Substitutions in a nanobody designed against Cx9C motif-containing protein 4

The target was Cx9C motif-containing protein 4 from Physcomitrium patens.

Target sequence: MPVVKEPCKQQACDIQSCLTKNAFNPERCLQAILNLQKCCDACDNKSTHCASVKPLLQQITKKAKVS

Starting nanobody, numbered sequentially along the chain: QVQLVESGGGLVQAGDSLRLSCAASGRTSSLKAIAWFRQAPGKEREFVAAIELDSGRTYYADSVRGRFTISKDNAKNTVNLRMNSLKSEDTAIYYCAATYVAGLRLVEREENYVYWGQGTQVTVSS

Every structure and binding outcome here comes from prediction, and none from measurement.

The first design carried G103A in the binder's CDR3, where glycine only grazed the target's K65. It outperformed the starting nanobody in silico and became the incumbent. The alanine packed against K65, so its methyl group probably supplied a useful contact, although the binder's N112 lost a hydrogen bond to the target's Q31.

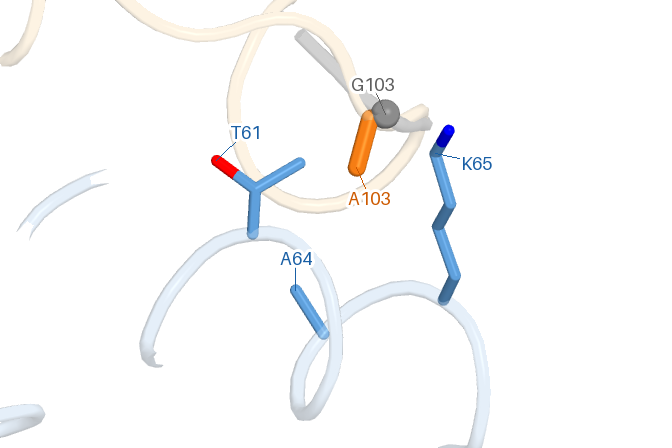
G103A near the target's T61, A64 and K65, with the old side chain in gray, the new one in orange and target residues in blue. Here and below, any dashes link polar atoms that lie close in one sampled model; the discussion ignores those that don't recur across predictions.

R57E reversed the charge of a CDR2 residue that had no stable contact with the target. This design outperformed the incumbent in silico and replaced it. The glutamate made no stable contact either, but the bond from N112 to the target's Q31 returned. A more negative binder may suit this lysine-rich target, though no direct contact explained the gain.

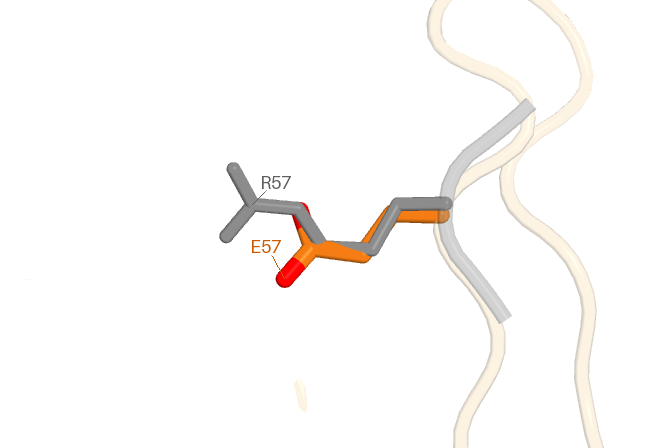
R57E, with no target residue near enough to draw.

N112S shortened the CDR3 residue that hydrogen-bonded to the target's Q31. In silico, it underperformed the incumbent by a wide margin. Serine merely brushed the target's L30 and L34 and was probably too short to reach Q31. A new hydrogen bond from the binder's R105 to the target's S67 did not make up the difference.

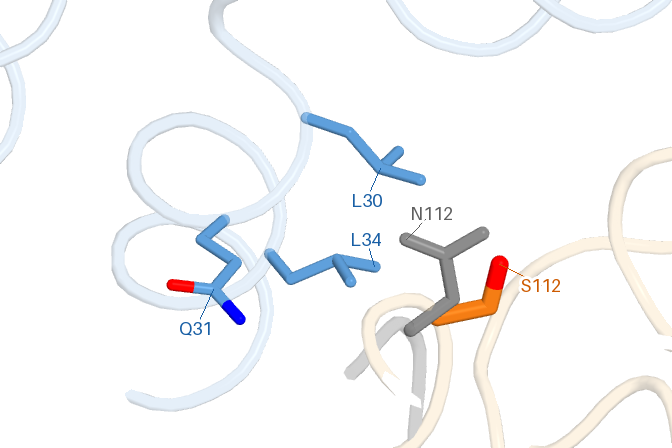
N112S beside the target's L30, Q31 and L34.

Next door, E111L replaced a glutamate that lay only lightly against the target's Q31. The design roughly matched the incumbent in silico and was not kept. Leucine did pack on Q31, but a nonpolar contact with this polar side chain apparently offered little.

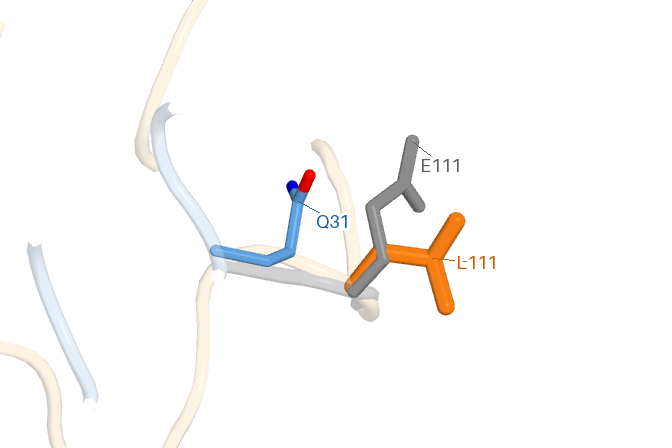
E111L with the target's Q31.

In CDR1, S30Q lengthened a serine that hydrogen-bonded to the target's D41 and K54. This substitution underperformed in silico. Glutamine kept the bond to K54 but only packed against D41, suggesting that the short hydroxyl was better placed to serve both charged partners.

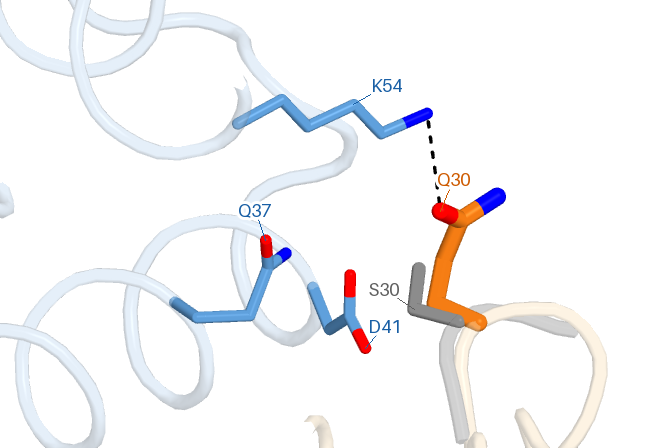
S30Q near the target's Q37, D41 and K54.

Y100K changed a CDR3 tyrosine that rested on the target's L34, Q37 and K38 and hydrogen-bonded to its D41. The design underperformed badly in silico. It could not be placed reliably on the target, so its contacts were unknown. Lysine might in principle pair with D41, but it lacks the ring's broad face and would bring a positive charge close to K38.

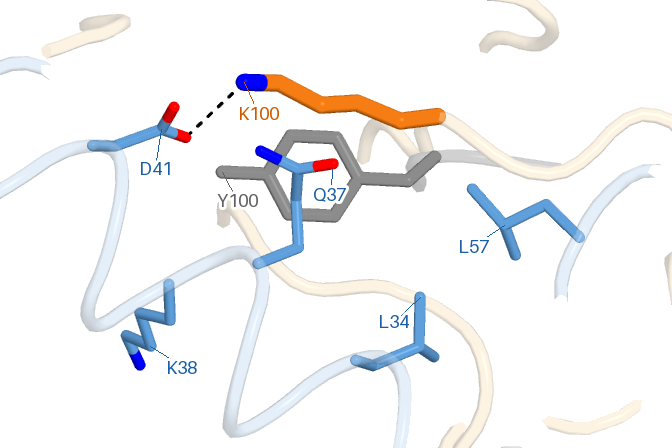
Y100K with the target's L34, Q37, K38, D41 and L57.

R109K/Y113A altered two CDR3 residues, neither in steady contact with the target. Together they outperformed the incumbent in silico, and both were carried forward. The new side chains also stayed off the target, but the binder's V101 now packed on the target's L30 and L57, and its R27 gained a hydrogen bond to the backbone of the target's D41. The loop may have settled into a better fit, though neither substitution could be credited alone.

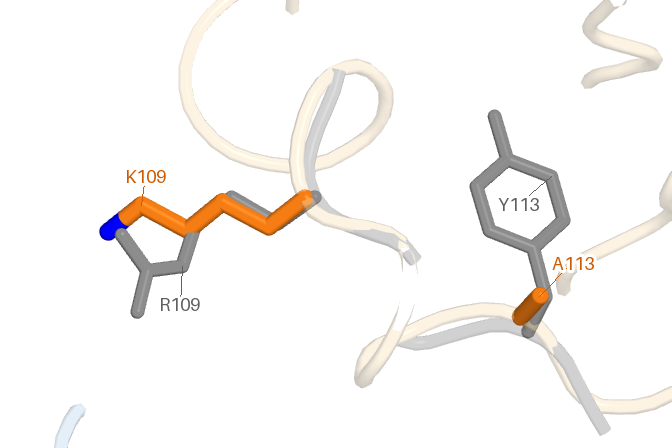
R109K/Y113A, with no target residue within drawing range.

Y100L put an aliphatic side chain in place of the tyrosine lying across the target's L34, Q37 and K38 and bonded to D41. The result was severe underperformance in silico. Leucine retained L34 and Q37 but lost the other two. The binder's S30 also lost both hydrogen bonds, and its Y115 came off K38. Despite new contacts with the target's A64 and Q31, nonpolar packing alone seemed a poor replacement for tyrosine.

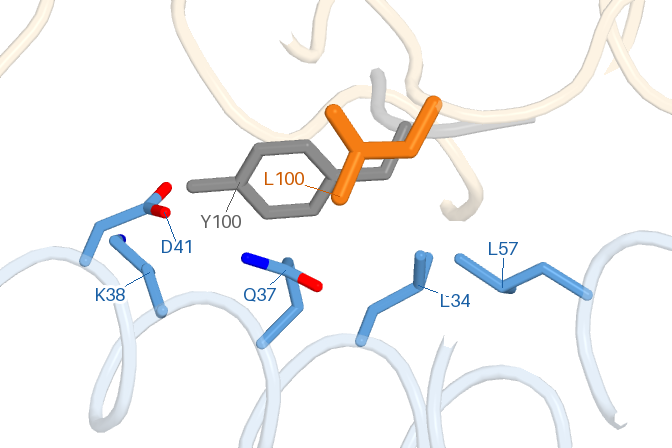
Y100L among the target's L34, Q37, K38, D41 and L57.

N112S/Y115P changed the asparagine that packed on the target's L30 and bonded to its Q31, along with the tyrosine resting on its K38. The pair greatly underperformed the incumbent in silico, and no dependable binding arrangement emerged. N112S had already been costly by itself. Proline may have added to the damage by removing the ring and constraining the backbone, but its share was unknown.

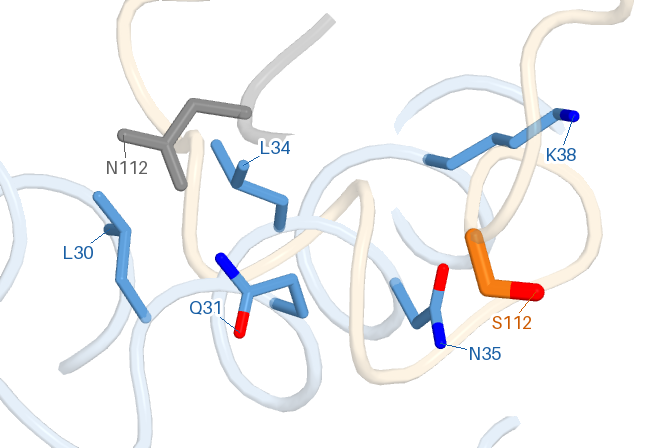
N112S from this design, superimposed on the incumbent's pose, with the target's L30, Q31, L34, N35 and K38.

S30I introduced a branched, nonpolar side chain where the binder's serine bonded to the target's D41 and K54. In silico, this design underperformed heavily. Isoleucine packed on D41 but could form neither hydrogen bond, and it probably shielded the carboxylate from water without offering it a partner.

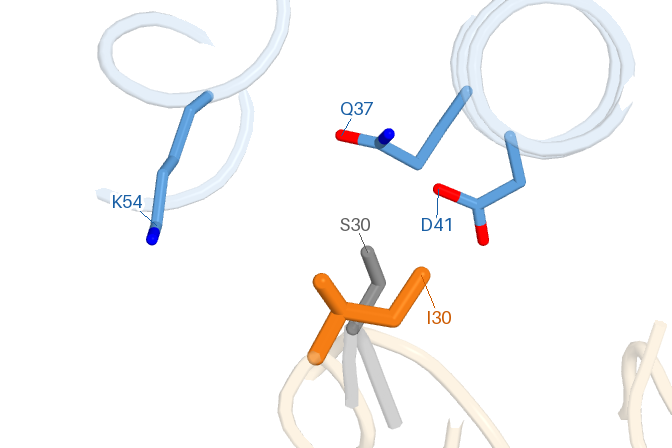
S30I beside the target's Q37, D41 and K54.

S30L replaced the same serine, with its bonds to the target's D41 and K54, by a side chain that branches farther from the backbone. It too underperformed by a large margin in silico. Leucine scarcely reached the target's Q37 and D41. With both isomers faring so poorly, nonpolar bulk seemed a likelier problem than the position of the branch.

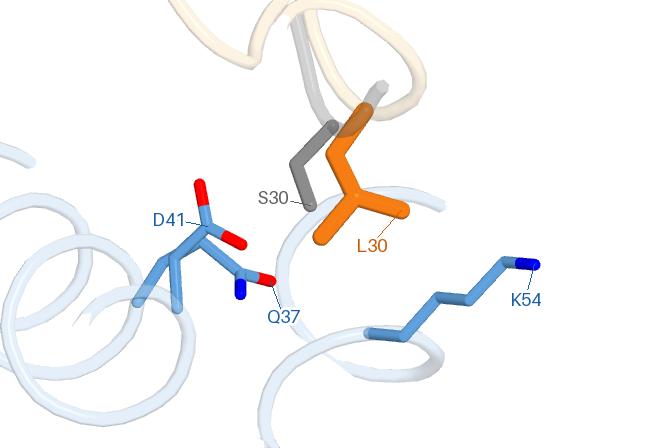
S30L and the target's Q37, D41 and K54.

S30V/N112D changed both the serine bonded to the target's D41 and K54 and the asparagine contacting its L30 and Q31. The combination strongly underperformed in silico and yielded no trustworthy model of the complex. Valine has no hydroxyl, while aspartate trades the amide's hydrogen-bond donor for a charge that would lie near a leucine. Either could have been responsible.

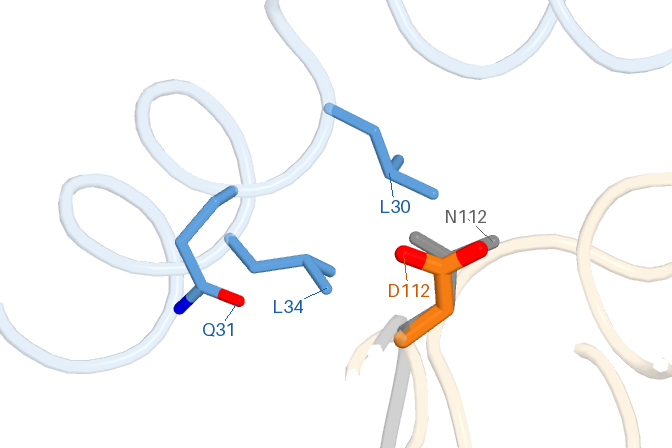
N112D with the target's L30, Q31 and L34.

A103D/R105K replaced the alanine packed on the target's K65 and the arginine bonded to the backbone of its S67. This design fell far short, underperforming the incumbent in silico. Aspartate packed on the target's T61 instead of pairing with K65, and the new lysine found no steady partner. The salt bridge from the binder's E52 to K65 also vanished, as did the contacts of S30 with the target's K54 and V101 with its L57. The pair seemed to unsettle the wider interface, though their separate effects were unresolved.

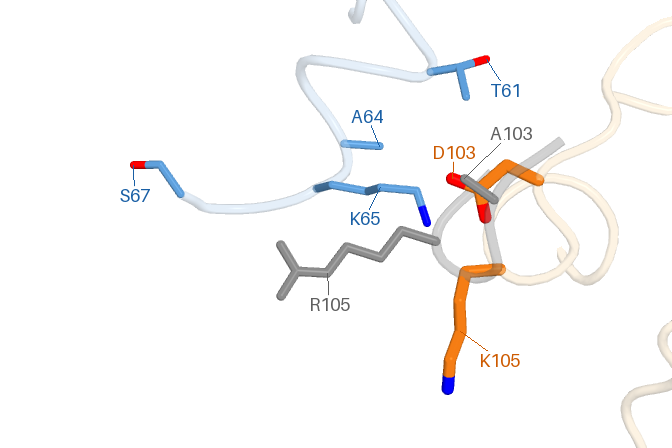
A103D/R105K near the target's T61, A64, K65 and S67.

S30G removed the binder side chain that linked the target's D41 and K54. The design underperformed in silico, with glycine making no lasting target contact. The setback was smaller than with isoleucine or leucine, suggesting that losing the hydroxyl had one cost and placing nonpolar bulk beside these charges added another.

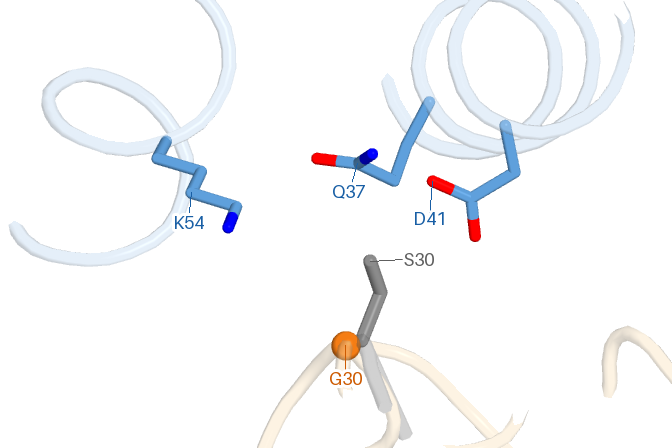
S30G near the target's Q37, D41 and K54.

Y100W enlarged the aromatic residue that covered the target's L34, Q37 and K38 and bonded to D41. Tryptophan underperformed tyrosine in silico, and by a long way. It packed against all four residues but made no hydrogen bond to D41. The binder's R27 lost its bond to the D41 backbone and S30 lost both of its bonds, while A103 and R105 gained contacts with the target's A64. As with leucine, the binder appeared to shift, so tyrosine's shape and hydroxyl may help hold CDR1 in position.

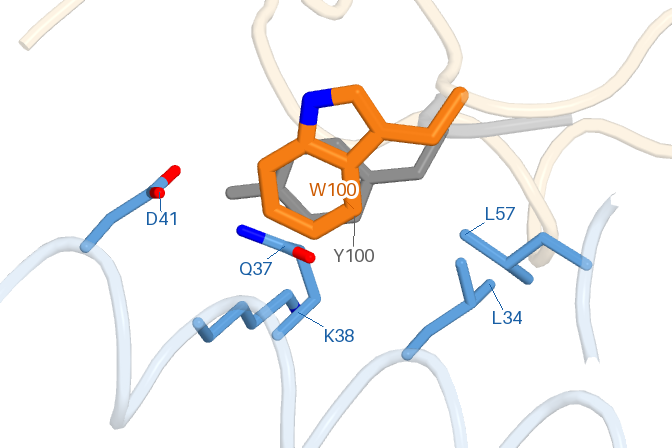
Y100W against the target's L34, Q37, K38, D41 and L57.

A103G restored the original glycine in place of the alanine packed on the target's K65. The reversion underperformed the incumbent in silico. Glycine again only skimmed K65, and the binder's V101 and L106 lost their packing on the target's L57 and L30, respectively. Alanine therefore probably steadied the loop as well as making its own contact.

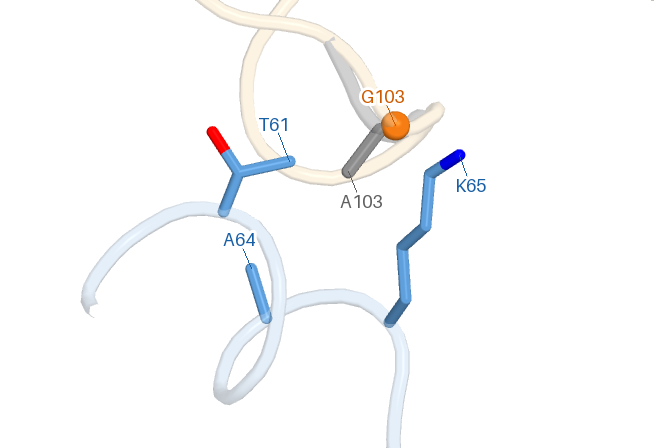
A103G beside the target's T61, A64 and K65.

L106D placed a charge in CDR3 where leucine packed on the target's L30, I60 and A64. It underperformed drastically in silico, and its position on the target could not be predicted with confidence. A carboxylate on this nonpolar patch would probably give up its water with no partner in return.

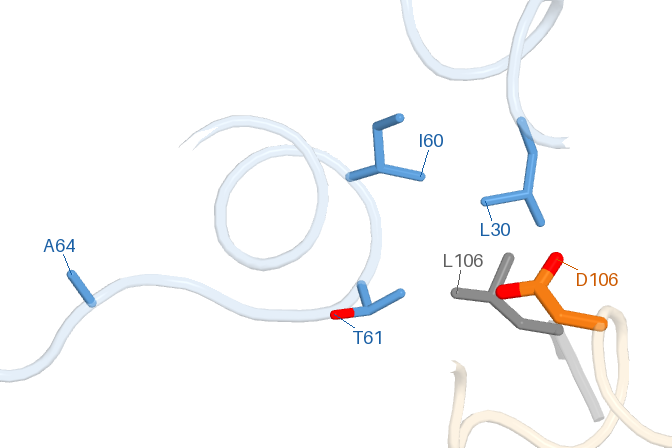
L106D with the target's L30, I60, T61 and A64.

The best design overall carried R57E/G103A/R109K/Y113A. It far outperformed the starting nanobody in silico, and its interface was predicted with confidence.

Its sequence was: QVQLVESGGGLVQAGDSLRLSCAASGRTSSLKAIAWFRQAPGKEREFVAAIELDSGETYYADSVRGRFTISKDNAKNTVNLRMNSLKSEDTAIYYCAATYVAALRLVEKEENAVYWGQGTQVTVSS

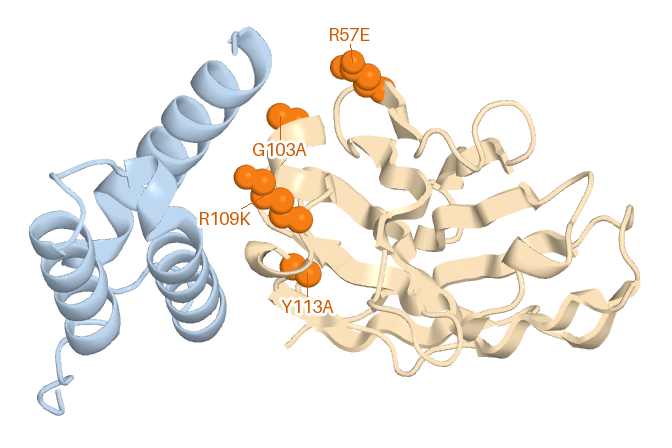
The whole final complex, with the target in pale blue, the binder in pale orange and side chains that differ from the start as orange spheres.

The predictions favor a binder that covers the target's nonpolar helical surface while meeting its polar residues precisely. Binder position 100 prefers tyrosine, which lies across the target's L34, Q37 and K38 and bonds to D41. Position 30 prefers serine, small and polar between the target's D41 and K54. Nonpolar V101 and L106 cover the patch formed by the target's L30, L57, I60 and A64, alanine at 103 meets its K65, and asparagine at 112 reaches its Q31. Supporting modelled contacts, not tested in isolation, join the binder's R27 to the target's D41 and D44, E52 to K65, R105 to S67, and V114 and Y115 to K38.

The predictions disfavor nonpolar bulk at binder position 30, lysine, leucine or tryptophan at 100, glycine at 30 or 103, a negative charge at 106 and a shorter side chain at 112. They also favor exploring residues that make no direct contact, since three of the four retained substitutions lay at such positions.